Mutational analysis of a minibinder against a Streptomyces DUF6082 family protein

A tryptophan, set among leucine, methionine and valine side chains on a helix, was the most distinctive residue of the site examined on this DUF6082 family protein from Streptomyces. Arginines bordered the site, and a 92-residue minibinder lay across it, making most of its contacts through two helices and the loops following them. All structures and binding outcomes described here were computed, not measured.

Target sequence: MRTSTAILSTGAALVGVGIARLLQEARHQEQRNEIVLAGNQLAWLRHVSTHRETAAMWAPADMEPPSYQEAMSGNWLLCMVSLRKRLGAADDRQLLHYARYLMRSKPCRMYWEKFRVVREDETAVSSDATGRAVNKALALAYEEAAREPAGR

Starting binder sequence: DDDDDDDDKFKRKADKLFDLMFKLAFLLNDKGIASFFDDDDDDDDKEIYELAQKLFDILYDIMKNIDDDDNEEKMEEARELLDELREMIKKR

Backbone model:
Amino acid sequence: MRTSTAILSTGAALVGVGIARLLQEARHQEQRNEIVLAGNQLAWLRHVSTHRETAAMWAPADMEPPSYQEAMSGNWLLCMVSLRKRLGAADDRQLLHYARYLMRSKPCRMYWEKFRVVREDETAVSSDATGRAVNKALALAYEEAAREPAGR
Amino acid sequence: DDDDDDDDKFKRKADKLFDLMFKLAFLLNDKGIASFFDDDDDDDDKEIYELAQKLFDILYDIMKNIDDDDNEEKMEEARELLDELREMIKKR
């Protein structure tokens, strides 16, 4: 359960009946934590994408630093969709709409192609239902983009 | 009821923040400026890069301080920078 990419995904234990106010307060704290952690992740992705030396340090052995930077800028865009879903500001239909739009871009397709398996493995064994929903939408959008490659 | 109002206020603020971030992302992606994170391009691309970075800095600060009641001024500054960025890209 602790294999999710977000440490705070396991921070709240929901127990008992008749504690609706505590659950609402815990939900508000979780949302604030999600935004802070997402902000840190977005700042990291921005840093990697703009600093060749950092990209060279972190890029996989089979990926040139400029390609890694492009993939990480795609990851930056995809993290926006994930966060919006986590905060309840997007439903599944909107999520798929955003995913379809983003998969028309090369950075997002490069990222998904390289890192899809890692993301799906991580969410398959975690309690992160939002991560699984996002991955499902991205996978569907990627496959749709692959079936209509030219001019779409 | 008061707690419901606070929840609605937080959701509206988060929604505004992400609308701005999505508009930034769509603008850069749609106009083919995928290298806005790379600052070794010509002078016109450099201005777009710098403005996008400034806009992200403001949005990041809002995200880190999401509970602050005074982010409205920063939110408005972000809107103004986004409009400026959109106009700058349109001229290209």
């Amino acid at each position: 359960m602790r294999t999710s990419t977000a440490i705070l995904s396991t921070g709240a234990a929901l127990v008992g009946v008749g504690i609706a106010r505590l659950l609402q307060e815990a939900r508000h704290q979780e949302q604030r934590n999600e935004i802070v952690l997402a902000g840190n992740q977005l700042a990291w992705l921005r840093h990697v994408s703009t600093h060749r030396e950092t990209a060279a340090m972190w890029a996989p052995a089979d990926m040139e630093p400029p390609s890694y930077q492009e993939a990480m800028s795609g990851n930056w865009l995809l993290c926006m969709v994930s966060l919006r879903k986590r905060l309840g500001a997007a439903d599944d239909r909107q999520l798929l709409h955003y995913a379809r739009y983003l998969m028309r871009s090369k950075p997002c397709r490069m990222y998904w192609e390289k890192f899809r398996v890692v993301r799906e493995d991580e969410t398959a064994v975690s309690s992160d239902a939002t991560g699984r929903a996002v991955n499902k939408a991205l996978a569907l959008a990627y496959e749709e983009a692959a079936r209509e490659p030219a001019g779409r | 009821d008061d707690d419901d109002d606070d929840d609605d206020k937080f959701k509206r603020k988060a929604d505004k923040l992400f609308d701005l971030m999505f508009k930034l992302a769509f603008l850069l992606n749609d106009k083919g400026i995928a290298s806005f994170f790379d600052d070794d391009d010509d002078d016109d691309d450099k201005e777009i890069y710098e403005l996008a970075q400034k806009l992200f800095d403001i949005l990041y600060d809002i995200m880190k301080n999401i509970d602050d009641d005074d982010n409205e001024e920063k939110m408005e500054e972000a809107r103004e920078l986004l409009d400026e960025l959109r106009e700058m890209i349109k001229k290209r």

Mutations always refer to the binder. Each variant was built on, and compared with, the best design so far, termed the working design.

1. The first variant combined F37L and Y49H. The loop residue F37 had rested against target S49, T50 and S73, while Y49, in helix 2, only grazed target T50. When these mutations were introduced, the predicted complex was about as tight as before, and they were not retained. L37 kept the contacts with target S49 and T50, and H49 had no steady partner. Neither original ring appeared essential at this polar edge.

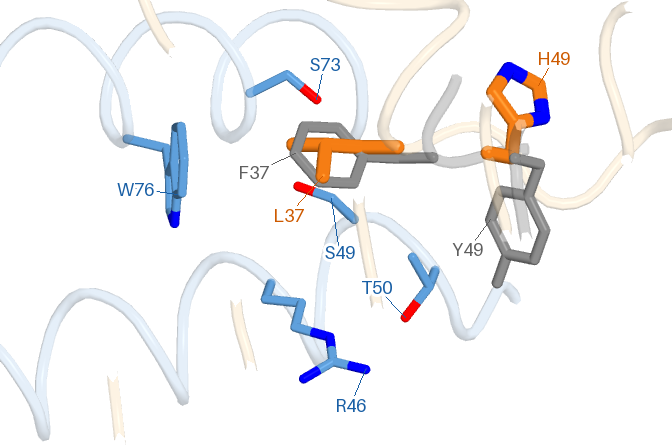
F37L and Y49H beside target R46, S49, T50, S73 and W76, with old side chains in gray, new ones in orange and target residues in blue. Throughout, dashed lines are the polar contacts of just the one model drawn; the text goes by what most predictions agree on, which may be fewer bonds.

2. A25G removed a methyl group in helix 1 that had lain against target W76. Predicted binding improved, and the variant became the working design. G25 scarcely reached target W76 and L77, but binder F18, M21 and F26 gained contacts with target M80, W76 and L77 respectively, while a few others lapsed. Although glycine usually destabilizes helices, here it may have let the helix settle closer to the target.

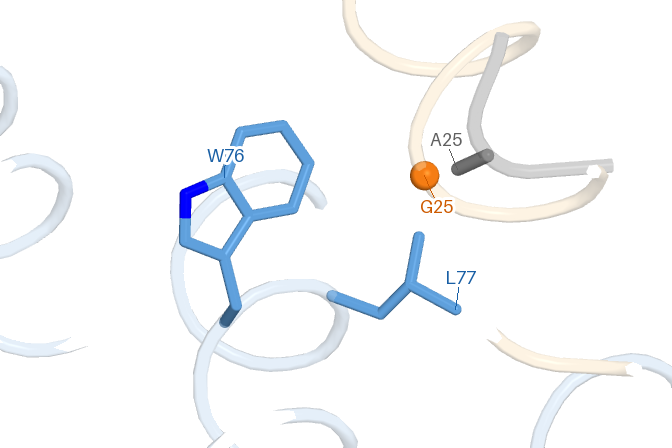
A25G with target W76 and L77.

3. F22W and I66Y were introduced together. F22, in helix 1, had packed against target M80, V81 and Y98, whereas the loop residue I66 had no persistent contact. This variant was predicted to bind more tightly, and both mutations were kept. W22 left target M80 but spanned V81, Y98, Y101 and L102, and Y66 reached target I35. The larger rings plausibly buried more nonpolar surface, though their contributions could not be separated.

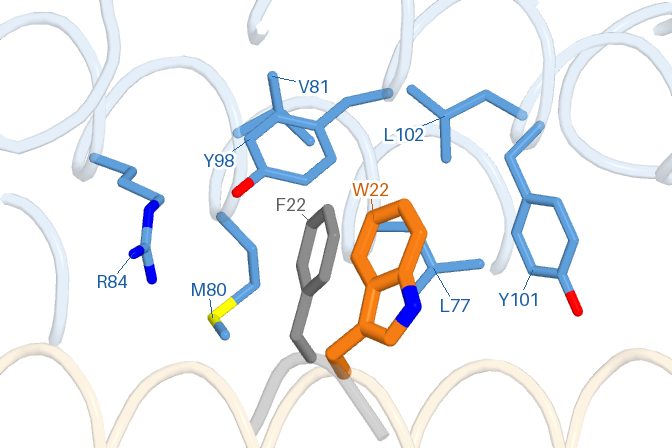
F22W with target L77, M80, V81, R84, Y98, Y101 and L102.

4. The next variant paired F26V with D68A. F26, in helix 1, had touched target L77, Y101 and L102, and the loop residue D68 had no regular partner. The binder showed a gain in predicted affinity, and both mutations were carried forward. V26 touched only target Y101, A68 remained uninvolved, and binder W22 gained target L77. A smaller neighbor may have given the tryptophan room, although an effect of D68A could not be excluded.

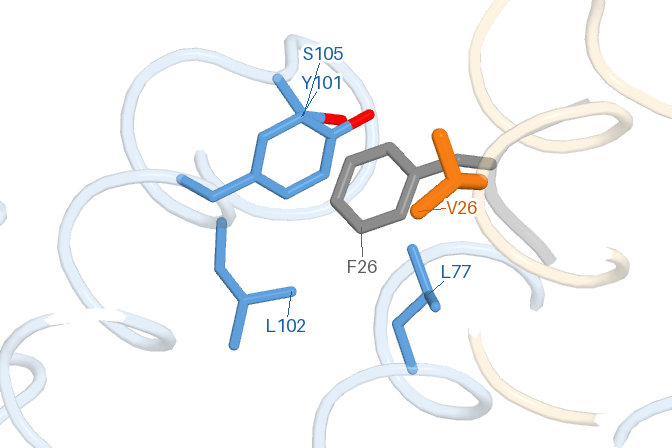
F26V with target L77, Y101, L102 and S105.

5. Y60L replaced a helix 2 tyrosine that had covered target G39 and A43 and hydrogen-bonded to target N40. Following this mutation, the modelled complex was about equally stable, so the tyrosine stayed. L60 preserved the packing without the hydrogen bond, suggesting that covering these small residues mattered more than the polar contact.

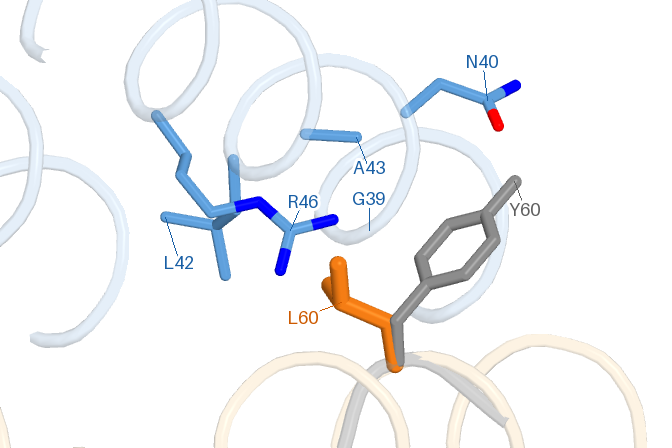
Y60L with target G39, N40, L42, A43 and R46.

6. M63W enlarged a helix 2 residue that had fitted against target I35, A38, G39 and L42. With tryptophan introduced, the predicted complex was far weaker, and the variant was discarded. W63 additionally reached target M80 and L83 and hydrogen-bonded to the backbone of target I35, but binder D3 and D7 lost bonds to target Q24 and H28. Despite its extra contacts, the rigid ring probably displaced the binder from a space that flexible methionine had suited.

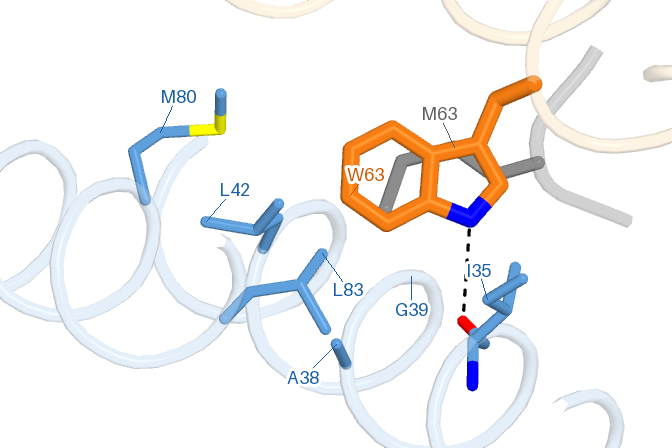
M63W with target I35, A38, G39, L42, M80 and L83.

7. M21K and F56E placed a charge on each of the two helices. M21 had contacted target W76 and M80, and F56 target R46 and W76. Predicted binding weakened, and neither mutation was adopted. K21 lay against target L42 and M80, while E56 kept the old partners but formed no salt bridge with target R46. Burying charges near the target's tryptophan was the likely cost, though either mutation could have dominated.

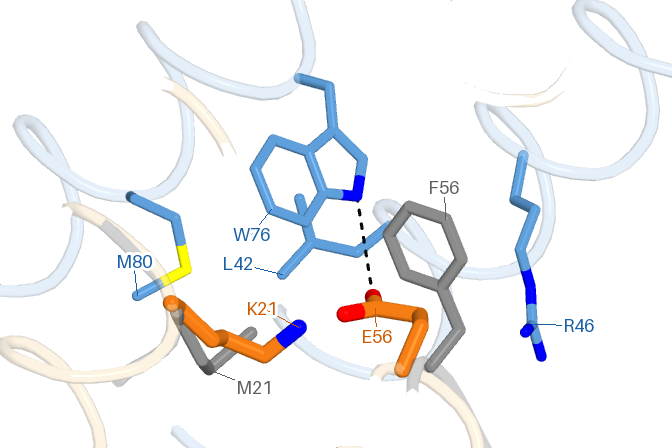
F56E and M21K with target L42, R46, W76 and M80.

8. Q53L, M63K and D67G were tested together. In helix 2, Q53 had hydrogen-bonded to target R46 and M63 had occupied the patch around target G39; the loop residue D67 had formed a salt bridge with target R32. The variant was predicted to bind far less tightly and was set aside. It could not be placed reliably on the target, so its contacts were unknown. Removing arginine partners and putting a charge on a nonpolar patch may both have contributed.

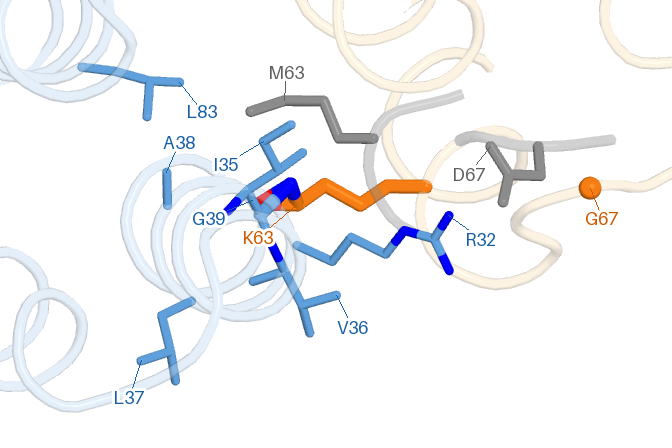
M63K and D67G with target R32, I35, V36, L37, A38, G39 and L83.

9. Y66I and D67V altered the loop after helix 2. Y66 had by then come to rest on target R32 and I35, and D67 was paired with the same arginine. The binder showed a loss of predicted affinity, leaving the working design unchanged. I66 touched only target I35, and V67 merely brushed target R32. The arginine had lost both a neighboring ring and a countercharge, which probably explained the decline.

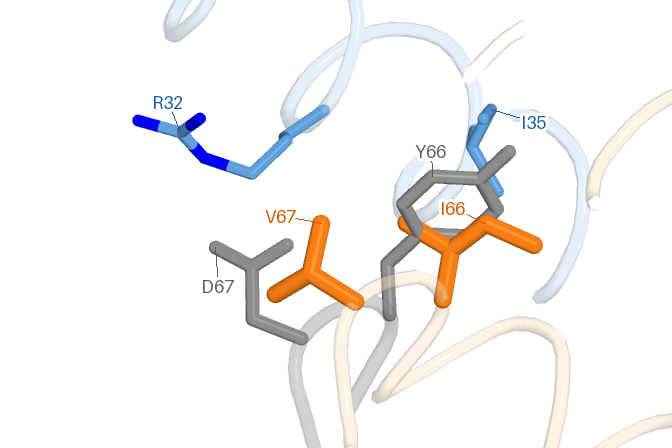
Y66I and D67V with target R32 and I35.

10. F10N exchanged a helix 1 ring that had lain across target H28, Q31, R32 and I35 for a small amide. Following the mutation, the modelled complex was less stable, and F10 was retained. N10 made only a hydrogen bond to target Q31, apparently a poor substitute for broad packing, even among largely polar residues.

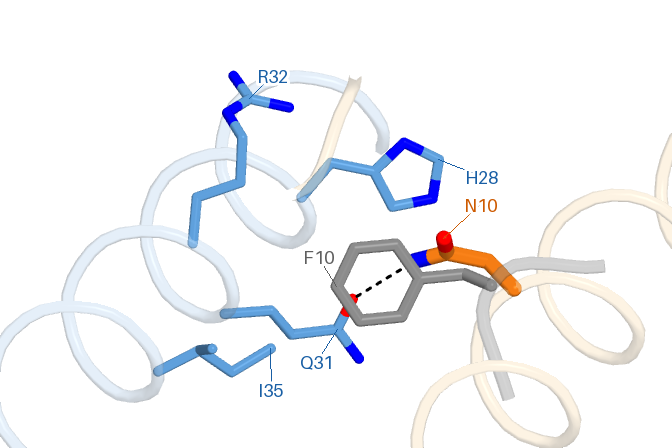
F10N with target H28, Q31, R32 and I35.

11. F18Y, W22V and G25Y redistributed bulk along helix 1. F18 had contacted target M80, R84 and Y98; W22 had spanned target L77, V81, Y98, Y101 and L102; and G25 had sat just clear of target W76 and L77. With these mutations, the predicted complex was much weaker, and all were rejected. Y18 exchanged target Y98 for V81, V22 kept only target L77, and Y25 pressed on target S73, W76 and L77. Emptying the tryptophan's space while crowding the glycine's would fit the earlier variants, but no mutation was isolated.

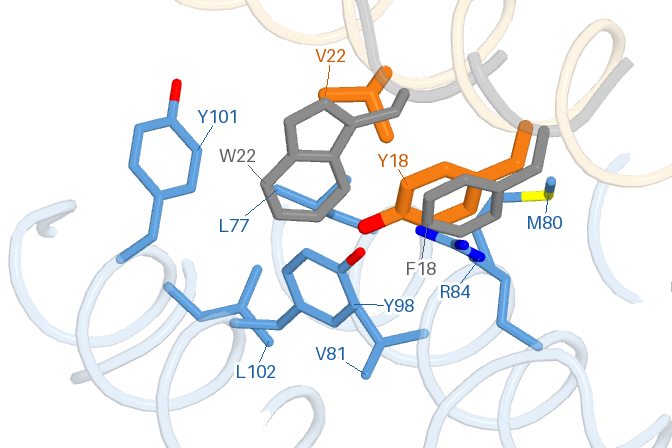
F18Y and W22V with target L77, M80, V81, R84, Y98, Y101 and L102.

12. A34R, Q53F and D57F formed the next variant. The loop residue A34 had lightly touched target S49, while Q53 and D57 had engaged target R46 through a hydrogen bond and a salt bridge. Predicted binding was greatly weakened, and the working design stood. No trustworthy model of the complex emerged, so any explanation was tentative: target R46 would have lost these polar partners, and the new arginine might have been repelled by target R52.

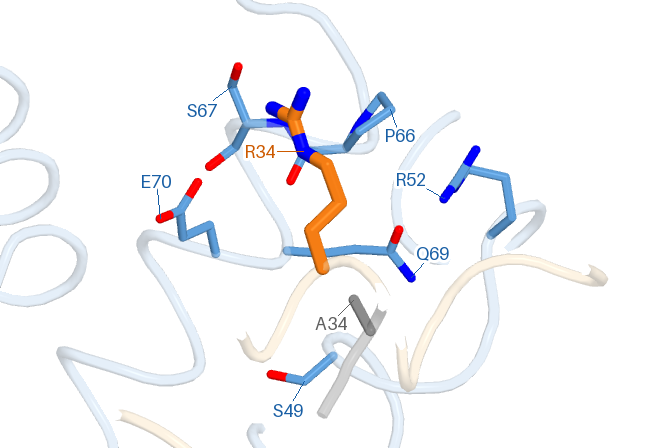
A34R, with the variant laid onto the earlier design's pose, beside target S49, R52, P66, S67, Q69 and E70.

13. K64Q replaced a helix 2 lysine that had made only glancing contact with target V36. This variant was predicted to bind more tightly and became the working design. Q64 packed against target V36 and hydrogen-bonded to its backbone, although binder D3 lost its hold on target Q24. The neutral amide seemed better suited than a positive charge to this arginine-bearing helix.

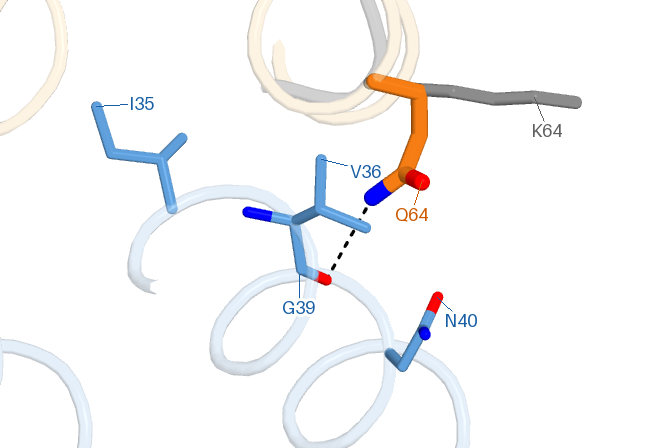
K64Q with target I35, V36, G39 and N40.

14. D3N and F10Y both lay in helix 1. D3 had barely reached target R21, and F10 had covered target H28, Q31 and R32. The binder showed lower predicted affinity, and the pair was dropped. N3 engaged target Q24, while Y10 hydrogen-bonded to target R32 and the backbone of target H28, but no longer packed on the arginine. These contacts did not clearly explain the loss.

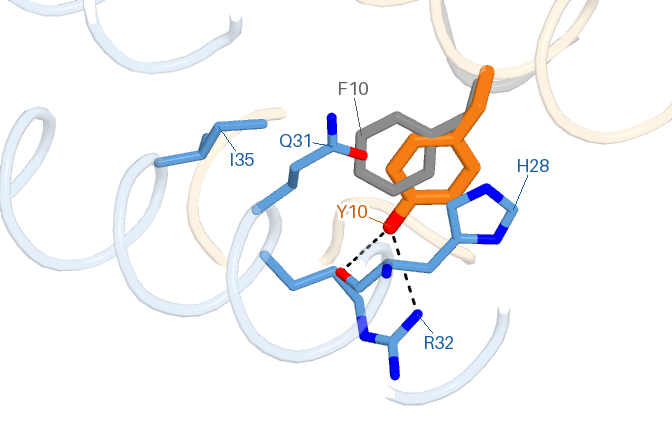
F10Y with target H28, Q31, R32 and I35.

15. D7E, M21L and Q53D were combined. D7 had formed a salt bridge with target R27 and a hydrogen bond with target H28; M21 had packed on target L42, W76 and M80; and Q53 had hydrogen-bonded to target R46. Following these mutations, the modelled complex was more stable, and all were kept. E7 preserved both polar bonds, L21 kept the same partners, and D53 took over the salt bridge to target R46 from binder D57. Better charge placement or leucine's helix-favoring shape may have helped, but neither was tested alone.

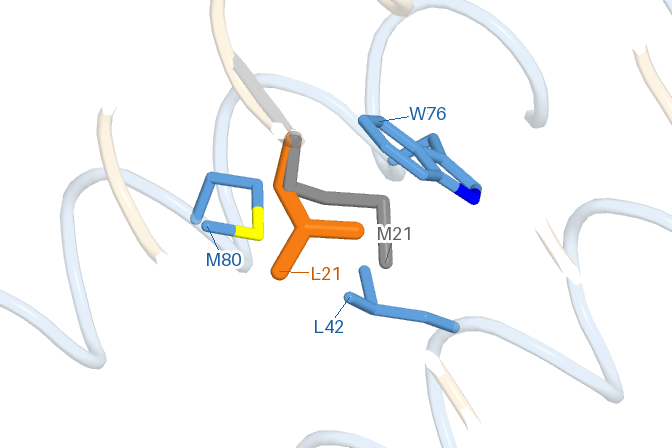
M21L with target L42, W76 and M80.

This last variant was the best overall, with a confidently modelled interface and predicted binding far better than that of the starting design. It carried D7E, M21L, F22W, A25G, F26V, Q53D, K64Q, I66Y and D68A.

Final binder sequence: DDDDDDEDKFKRKADKLFDLLWKLGVLLNDKGIASFFDDDDDDDDKEIYELADKLFDILYDIMQNYDADDNEEKMEEARELLDELREMIKKR

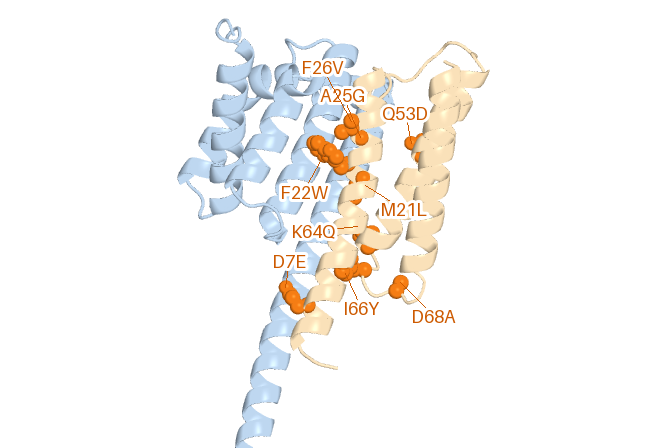
The final complex, with the target in pale blue, the binder in pale orange and side chains differing from the start as orange spheres.

Taken together, the predictions favored a nonpolar core fitted closely around target W76 and M80, built from binder F18, L21 and F56. Beside it, they favored tryptophan at binder position 22 against the target's tyrosines, with glycine at 25 and a small side chain at 26. Along the target helix running from H28 to A43, the preferred binder residues were phenylalanine at 10, tyrosine or leucine at 60, methionine at 63, glutamine at 64 and tyrosine at 66. At the rim, acidic binder residues at 7, 15, 53 and 67 paired with target R27, R84, R46 and R32 respectively, although position 15 was never varied.

The predictions disfavored tryptophan at binder position 63 and asparagine at 10. Less certainly, because the mutations came in groups, they argued against charges in the core, a small residue at 22, bulk at 25, and removing the polar partners of target R32 and R46. Additional contacts alone did not ensure better predicted binding.